# Reading side-chain substitutions in a minibinder against an ArsC family reductase

The target is an ArsC family reductase from Pseudomonadota: MTVLLYGIPNCDTVKKARTWLDANGVAYTFHDFKKQGVDEAMLRGWLKHVPLATLLNRKGTTWRTLSDADKARAEQEAGAIALMQQSPSLIKRPVLAHDGKVMVGFSADQYAGQF

The starting binder has 74 residues: QYYLYVQKRLYNRVMYYRRQENYYLRLLRRYGSGHQYLLRQYRRIQRIIRRLLRRVDFYDDYYGYKYDESGIFQ

Computed backbone of the complex, before any changes:
């Protein structure tokens, strides 16, 4: 089954995930948020499997520097989706999709359990 | 780490201009959204914020959510 890994290639955590997949012989297709974009269907598909609080990055500087109006928009799923499309740094990464399962972030234990 | 220092400086600069943005937005609401001087200042502040946010985005792309765990923004 196809392994899909999504993120920003220069991100430390994304690099760790790619290194793990390579070292463990797992073939995958990488989707670069910045070059290939983030569409609404992609985000809504992941949100069927993980909660918004898991996917939306509220810990980084991009979130902390949003206007108060934009932060309020993100309380609703539709607003959060629009913000993540506009600023992919708001998406926790990497996102791994395989066999109808979605994992957010990188954990060697979780990856080992999936593969 | 150096990128945490840069991120904190960028955050402080953005927040300074966000306060000015809110100030001019309140004045525009009071005196009319067509007030040319206030609108010019509001737009100038927004341009500054947009430039700073491109730098914020660059560092967040690379270092992501781990910055929050440092306590640098407290």
């Amino acid at each position: 089954m196809t392994v899909l890994l999504y993120g920003i290639p220069n991100c430390d955590t994304v690099k760790k995930a790619r290194t793990w997949l390579d070292a463990n012989g797992v073939a995958y297709t990488f989707h670069d948020f910045k070059k290939q974009g983030v569409d609404e269907a992609m985000l809504r598909g992941w949100l069927k499997h993980v909660p918004l609080a898991t996917l939306l990055n509220r810990k980084g500087t991009t979130w902390r520097t949003l206007s108060d109006a934009d932060k309020a928009r993100a309380e609703q799923e539709a607003g959060a989706i629009a913000l993540m499309q506009q600023s992919p740094s708001l998406i926790k990464r990497p996102v791994l999709a395989h066999d109808g399962k979605v994992m957010v972030g990188f954990s060697a234990d979780q990856y080992a359990g999936q593969f | 780490q150096y990128y945490l220092y840069v991120q904190k400086r960028l955050y402080n600069r953005v927040m300074y201009y966000r306060r000015q943005e809110n100030y001019y937005l309140r004045l525009l609401r009071r005196y009319g959204s067509g007030h040319q001087y206030l609108l010019r200042q509001y737009r100038r502040i927004q341009r500054i914020i947009r430039r700073l946010l491109r730098r914020v985005d660059f560092y967040d792309d690379y270092y992501g959510y781990k910055y929050d765990e440092s306590g640098i923004f407290q």

The site on the target is largely polar. One stretch runs from N57 through K59 and G60 to the helical residues T61, T62, R64 and T65, then on to L66 and S67. The rest includes I8, N10, C11, D12, T13, K15, K34, S89 and R93. The binder meets this surface with two helices and a loop.

All structures and binding effects described here are computed, and none has been measured. Each round makes one substitution in the parent, the best design up to that point.

## Y62K

Binder Y62, in helix 2, rests against target N10 and shares a backbone-to-backbone hydrogen bond with target D12. What happens when lysine takes its place?

The variant ranks better and becomes the parent. K62 keeps both contacts and adds a salt bridge to D12. A positive charge near that aspartate probably suits the spot, even with target K15 close by.

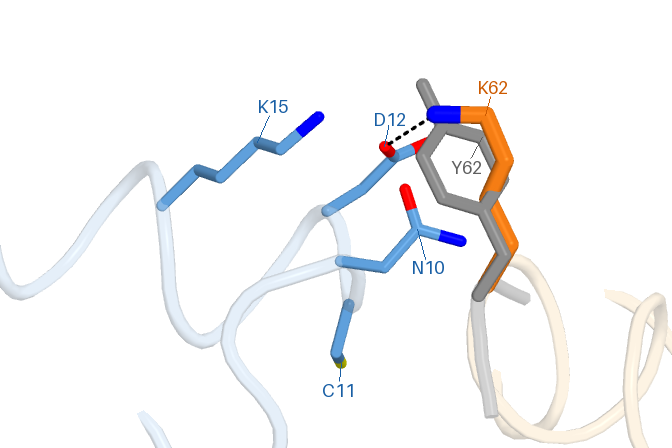
Y62K beside target N10, C11, D12 and K15, with the old side chain gray, the new one orange and target residues blue. Only one of the repeated predictions is pictured each time, with dashes for its possible hydrogen bonds; a bond that most other predictions lack is treated as absent in the text.

## D68E

Further along helix 2, D68 lies against target K59. Does it matter if the acid grows by one methylene?

The substitution is predicted to be beneficial and is carried forward. E68 forms a salt bridge with K59, plausibly thanks to its longer reach. The pose also shifts, bringing binder Q7 and F73 against target T61, so the gain may not be wholly local.

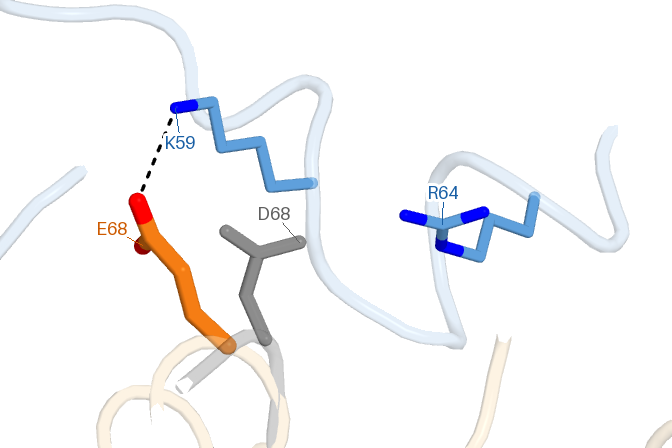
D68E with target K59 and R64.

## Q7Y

In helix 1, Q7 both touches target T61 and hydrogen-bonds to it. Can tyrosine do the same job?

Q7Y ranks far worse and is dropped. The binder can no longer be placed reliably, so there are no new contacts to read. Perhaps a rigid ring cannot fit where the slender amide does.

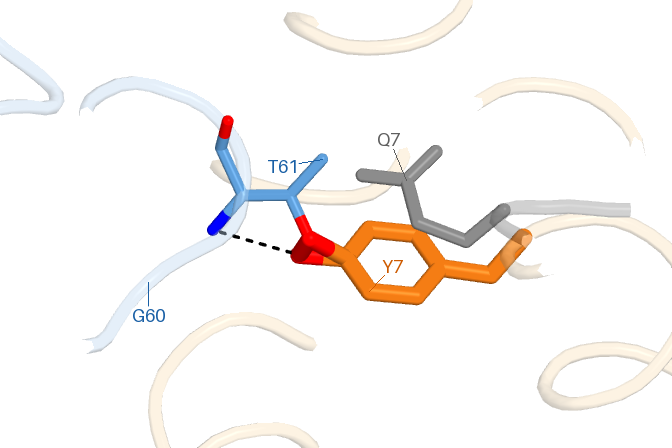
Q7Y with target G60 and T61.

## D60K

Binder D60, in helix 2, sits against target T61 and T62, hydrogen-bonding to their backbones and to the T62 side chain. Its own backbone bonds to target R93. What does reversing its charge do?

The change is predicted to be neutral, and the parent stays. K60 retains only the hydrogen bond to T62. In a shifted pose, binder Y11 bonds to target R64, and binder Y11 and M15 meet target T65, which may offset the losses.

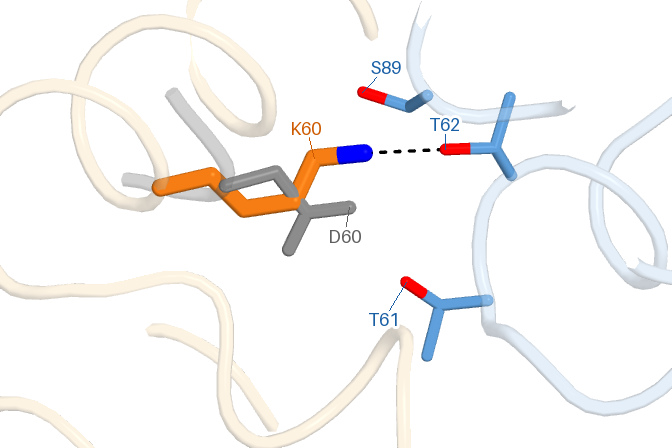
D60K with target T61, T62 and S89, the old binder laid onto the new pose.

## V14H

V14, in helix 1, leans on target T65. How does histidine fare here?

The calculation disfavors it, so valine stays. H14 still touches T65, but the binder shifts and its R18 loses hold of target T65 and S67. The larger ring seems to push this part of the helix out of position, and new contacts from helix 2 apparently do not compensate.

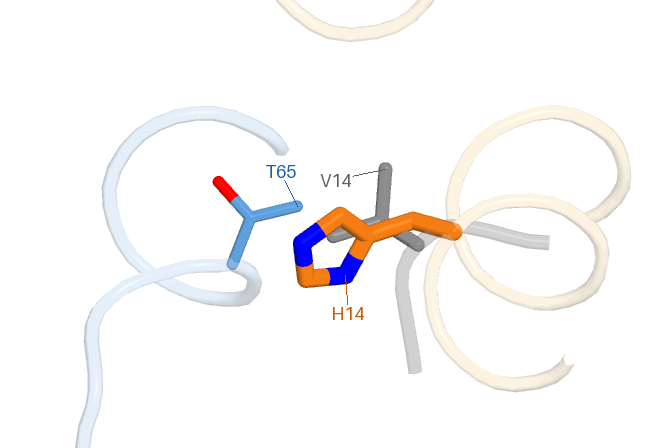
V14H with target T65.

## Y65D

In the parent, Y65 of helix 2 lies against target T13 and R93 and hydrogen-bonds to the R93 backbone. What comes of trading the ring for a short acid?

The ranking hardly moves, and the substitution is not kept. D65 only grazes target C11, T13, N57 and R93. Meanwhile binder D57 switches from target T62 to K34 and S89, and binder Y67 meets target G60. Either the ring contributes little or these adjustments cover for it.

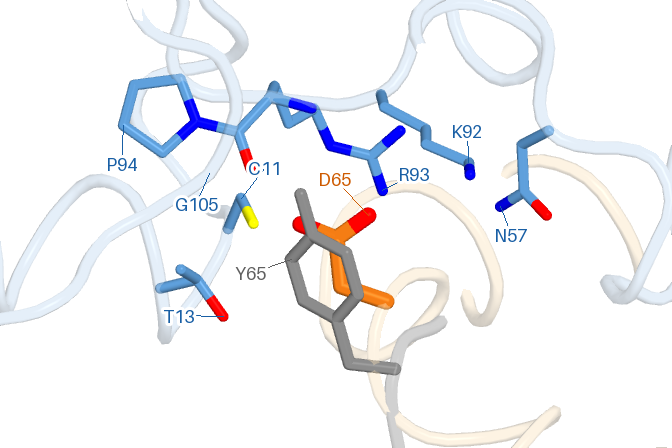
Y65D with nearby target residues, including C11, T13, N57 and R93.

## D61Y

D61, in helix 2, touches target I8, forms a salt bridge with K34 and hydrogen-bonds to S89, while its backbone bonds to R93. How does a tyrosine compare?

It is inferior by the score and is set aside. Y61 spreads over target I8, F33, K34, P88 and S89, bonding to D32 and to the backbones of F33 and K34. Yet the K34 salt bridge is gone, as is the one between binder K62 and target D12. Broader contact seems a poor exchange for matched charges here.

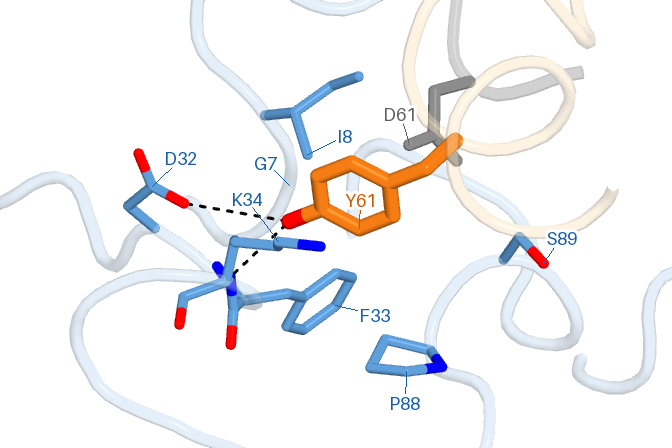
D61Y among target residues including I8, D32, F33, K34, P88 and S89.

## Y11W

On helix 1, Y11 rests against target R64. What if the aromatic side chain is enlarged to tryptophan?

This is expected to hurt badly, and the parent keeps tyrosine. No dependable pose emerges, so contacts cannot explain the result. The indole may simply be too wide for the space.

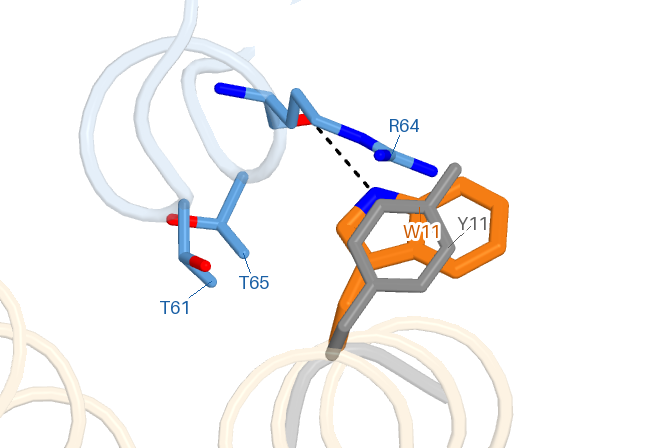
Y11W with target T61, R64 and T65.

## D60P

Binder D60 still holds target T61 and T62 through its side chain and R93 through its backbone. Where does proline rank at this position?

It ranks far worse, gives no trustworthy pose and is discarded. Since lysine is tolerated, losing the negative charge is unlikely to be the whole cause. Proline lacks a backbone NH and restricts the chain, so it probably distorts helix 2 at the interface.

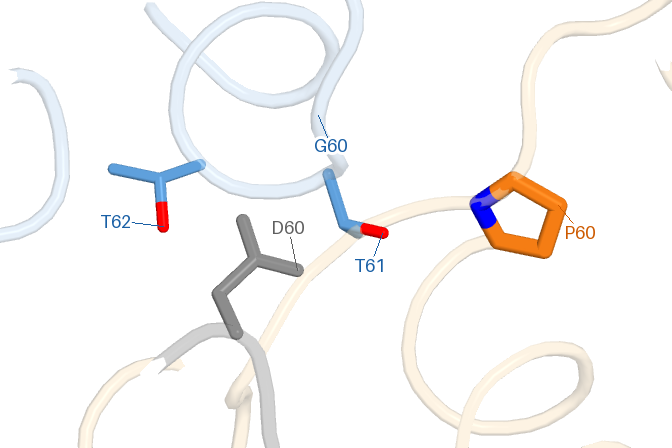
D60P laid onto the earlier design's pose, with target G60, T61 and T62.

## Y67I

Y67, in helix 2, only brushes target T61. What does isoleucine do in its place?

The calculation strongly favors it, making this the new parent. I67 itself still makes only glancing contact with T61. Elsewhere, binder Y11, L53 and E68 settle against target T61, T65 and G60 respectively, while binder D60 eases off target T62. Removing the ring may let the binder seat better, though the residue's own contacts do not explain the gain.

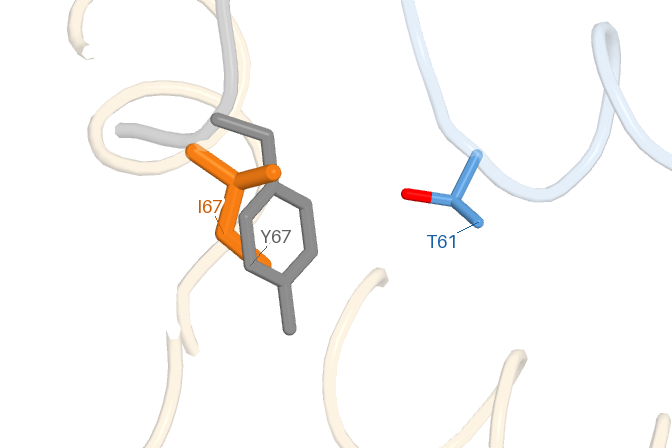
Y67I with target T61.

## K62R

Binder K62 touches target N10 and holds D12 by a salt bridge and a backbone hydrogen bond, with target K15 nearby. Is arginine any different?

The two rank about the same, so lysine remains. R62 keeps the backbone bond and stays near K15, but loses the N10 contact and the salt bridge. This suggests that a positive charge in the area matters more than a particular pairing.

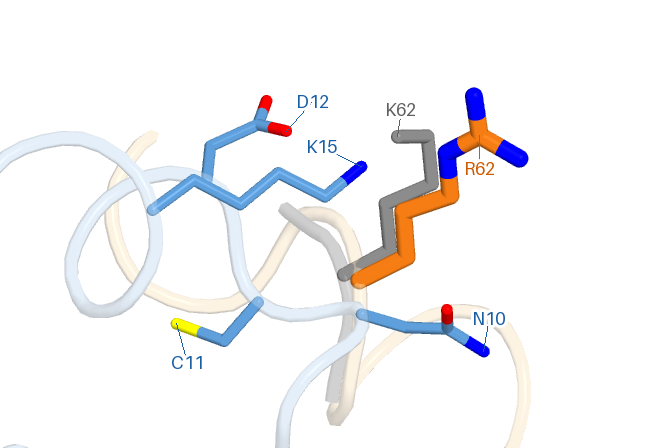
K62R with target N10, C11, D12 and K15.

## D61L

Binder D61 has polar links to target K34, S89 and R93, and also touches the hydrophobic I8. How does leucine, similar in shape but nonpolar, perform?

D61L is predicted to be strongly deleterious and is not kept. L61 contacts target I8, K34, P88 and S89 with none of the polar links, and neighboring binder K62 loses its N10 contact and its backbone bond to target D12. Together with D61Y, this points to a preference for the carboxylate. Tyrosine may do less harm because it can still hydrogen-bond.

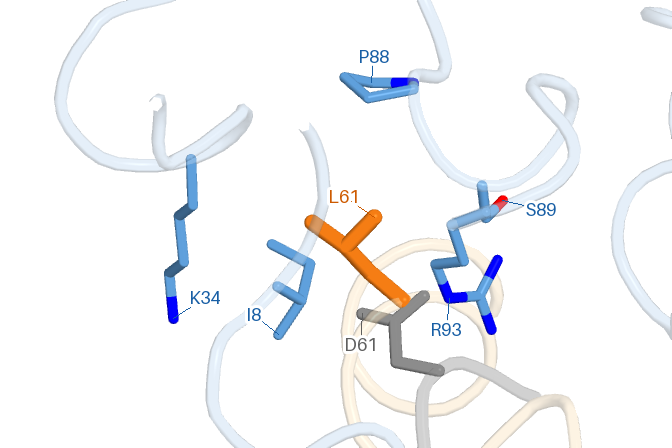
D61L with target I8, K34, P88, S89 and R93.

## V56I

V56, in helix 2, sits against target T61. What is the effect of one more carbon?

The variant ranks worse, leaving the parent unchanged. I56 touches the same threonine, while binder D57 swaps target T62 for K34 and S89. That swap also occurs with the neutral Y65D, so the contacts offer no clear cause. A tight fit around valine is one possibility.

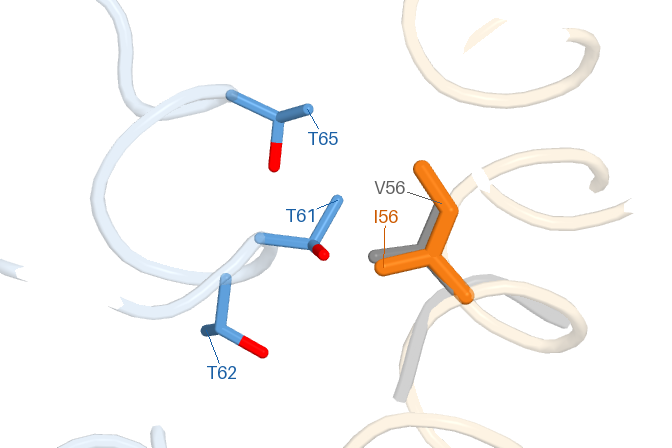
V56I with target T61, T62 and T65.

## R18M

From helix 1, R18 hydrogen-bonds to the backbone of target T65 and lies against S67. Can methionine, also long and flexible, stand in?

It is far inferior by the score, and arginine stays. The binder adopts a different pose, with M18 against target R64. Methionine's side chain cannot donate a hydrogen bond, which suggests that arginine's link to the target backbone helps position helix 1.

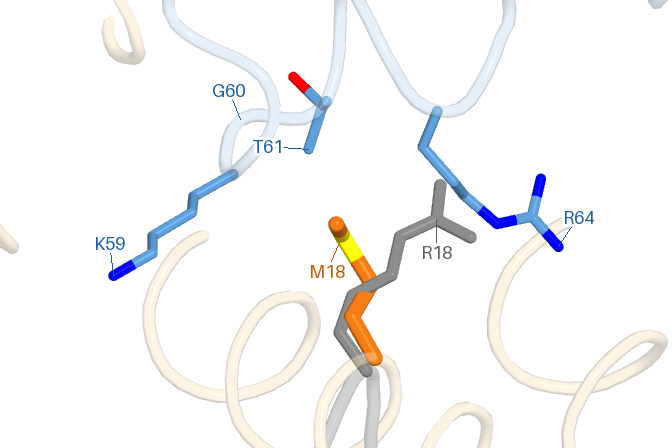
R18M with target K59, G60, T61 and R64, the old binder laid onto the new pose.

## V14A

Binder V14 remains in contact with target T65. What happens if it shrinks to alanine?

The calculation shows no real preference, and valine is retained. A14 still reaches T65, and the other contacts hold. Set beside the histidine result, this implies that the position accepts a smaller side chain more readily than a bulkier, more polar one.

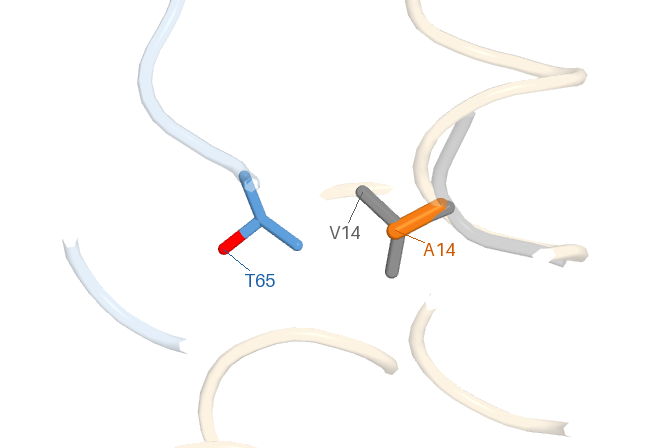
V14A with target T65.

## Y65E

Binder Y65 still rests on target T13 and R93 and bonds to the R93 backbone. How does glutamate do here?

It is expected to help and joins the parent. E65 gives up the ring's contacts and hydrogen-bonds to T13, while binder D60 loses a hydrogen bond to target T61. Aspartate is neutral at this position, so reach probably matters beyond charge alone, although the two acids are tested in different parents.

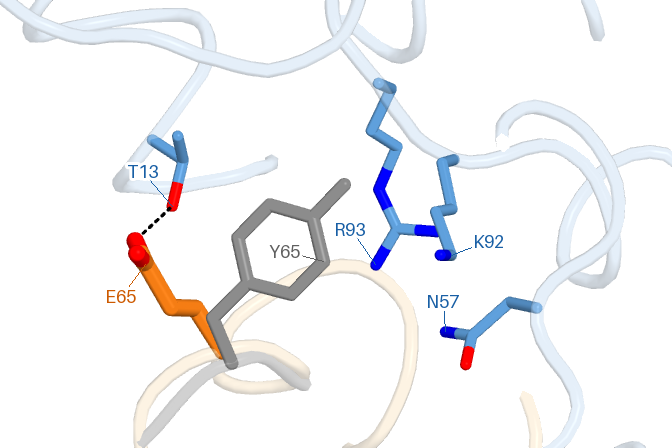
Y65E with target T13, N57, K92 and R93.

## Y2D

Y2, near the start of helix 1, has no persistent contact with the target. Does an aspartate there change anything?

The effect is predicted to be neutral, and the parent stands. D2 makes no lasting contact either, presumably because the position lies too far from the site.

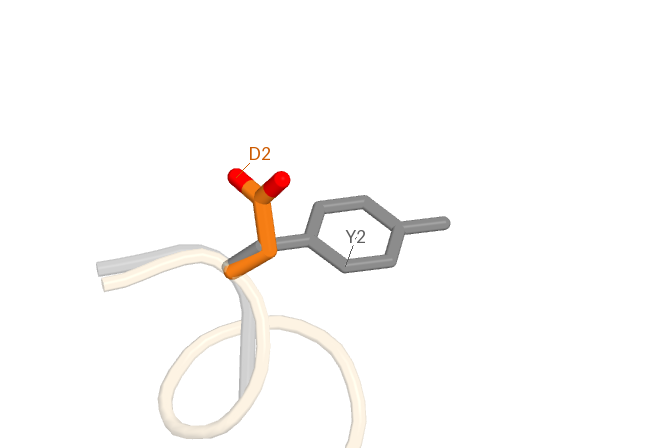
Y2D, with no target residue close enough to be drawn.

## Y62K+Y65E+Y67I+D68E

The best design overall carries these four substitutions: QYYLYVQKRLYNRVMYYRRQENYYLRLLRRYGSGHQYLLRQYRRIQRIIRRLLRRVDFYDDKYGEKIEESGIFQ

It ranks far better than the starting binder, and its interface is predicted with confidence.

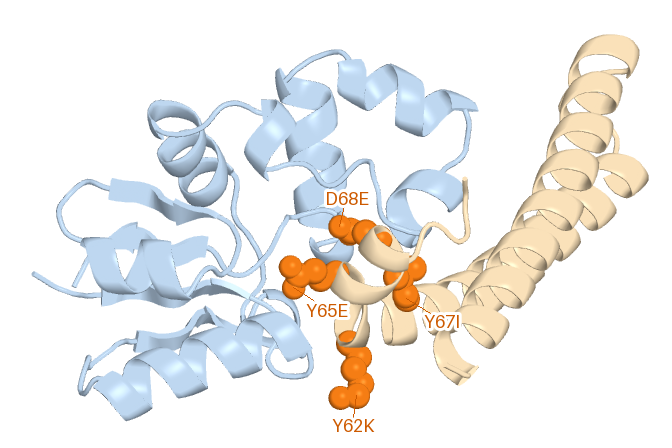
The whole final complex, with the target pale blue, the binder pale orange and the side chains that differ from the start as orange spheres.

## What this target wants from a binder

Around target T61, R64 and T65, the predictions favor a close fit. On binder helix 1, that means glutamine at 7 to bond to T61, tyrosine at 11 to lie across all three residues, a small side chain at 14, and arginine at 18 to reach the T65 backbone. On helix 2, valine is preferred to isoleucine at 56, and isoleucine is strongly preferred to tyrosine at 67, apparently for indirect reasons.

Elsewhere on helix 2, the predictions favor charged side chains of suitable length: aspartate at 61 for target K34 and S89, lysine or arginine at 62 near target D12, and glutamate at 65 for target T13. Glutamate is also favored at 68, where in the final model it bonds to target N57 and touches K59 and G60 without the earlier salt bridge. Binder D60 bonds to target T61 and T62, yet can give way to lysine.

The calculation advises against extra bulk at binder positions 7, 11, 14 and 56, proline at 60, and uncharged replacements for D61 or R18, even when the new side chain touches more of the target.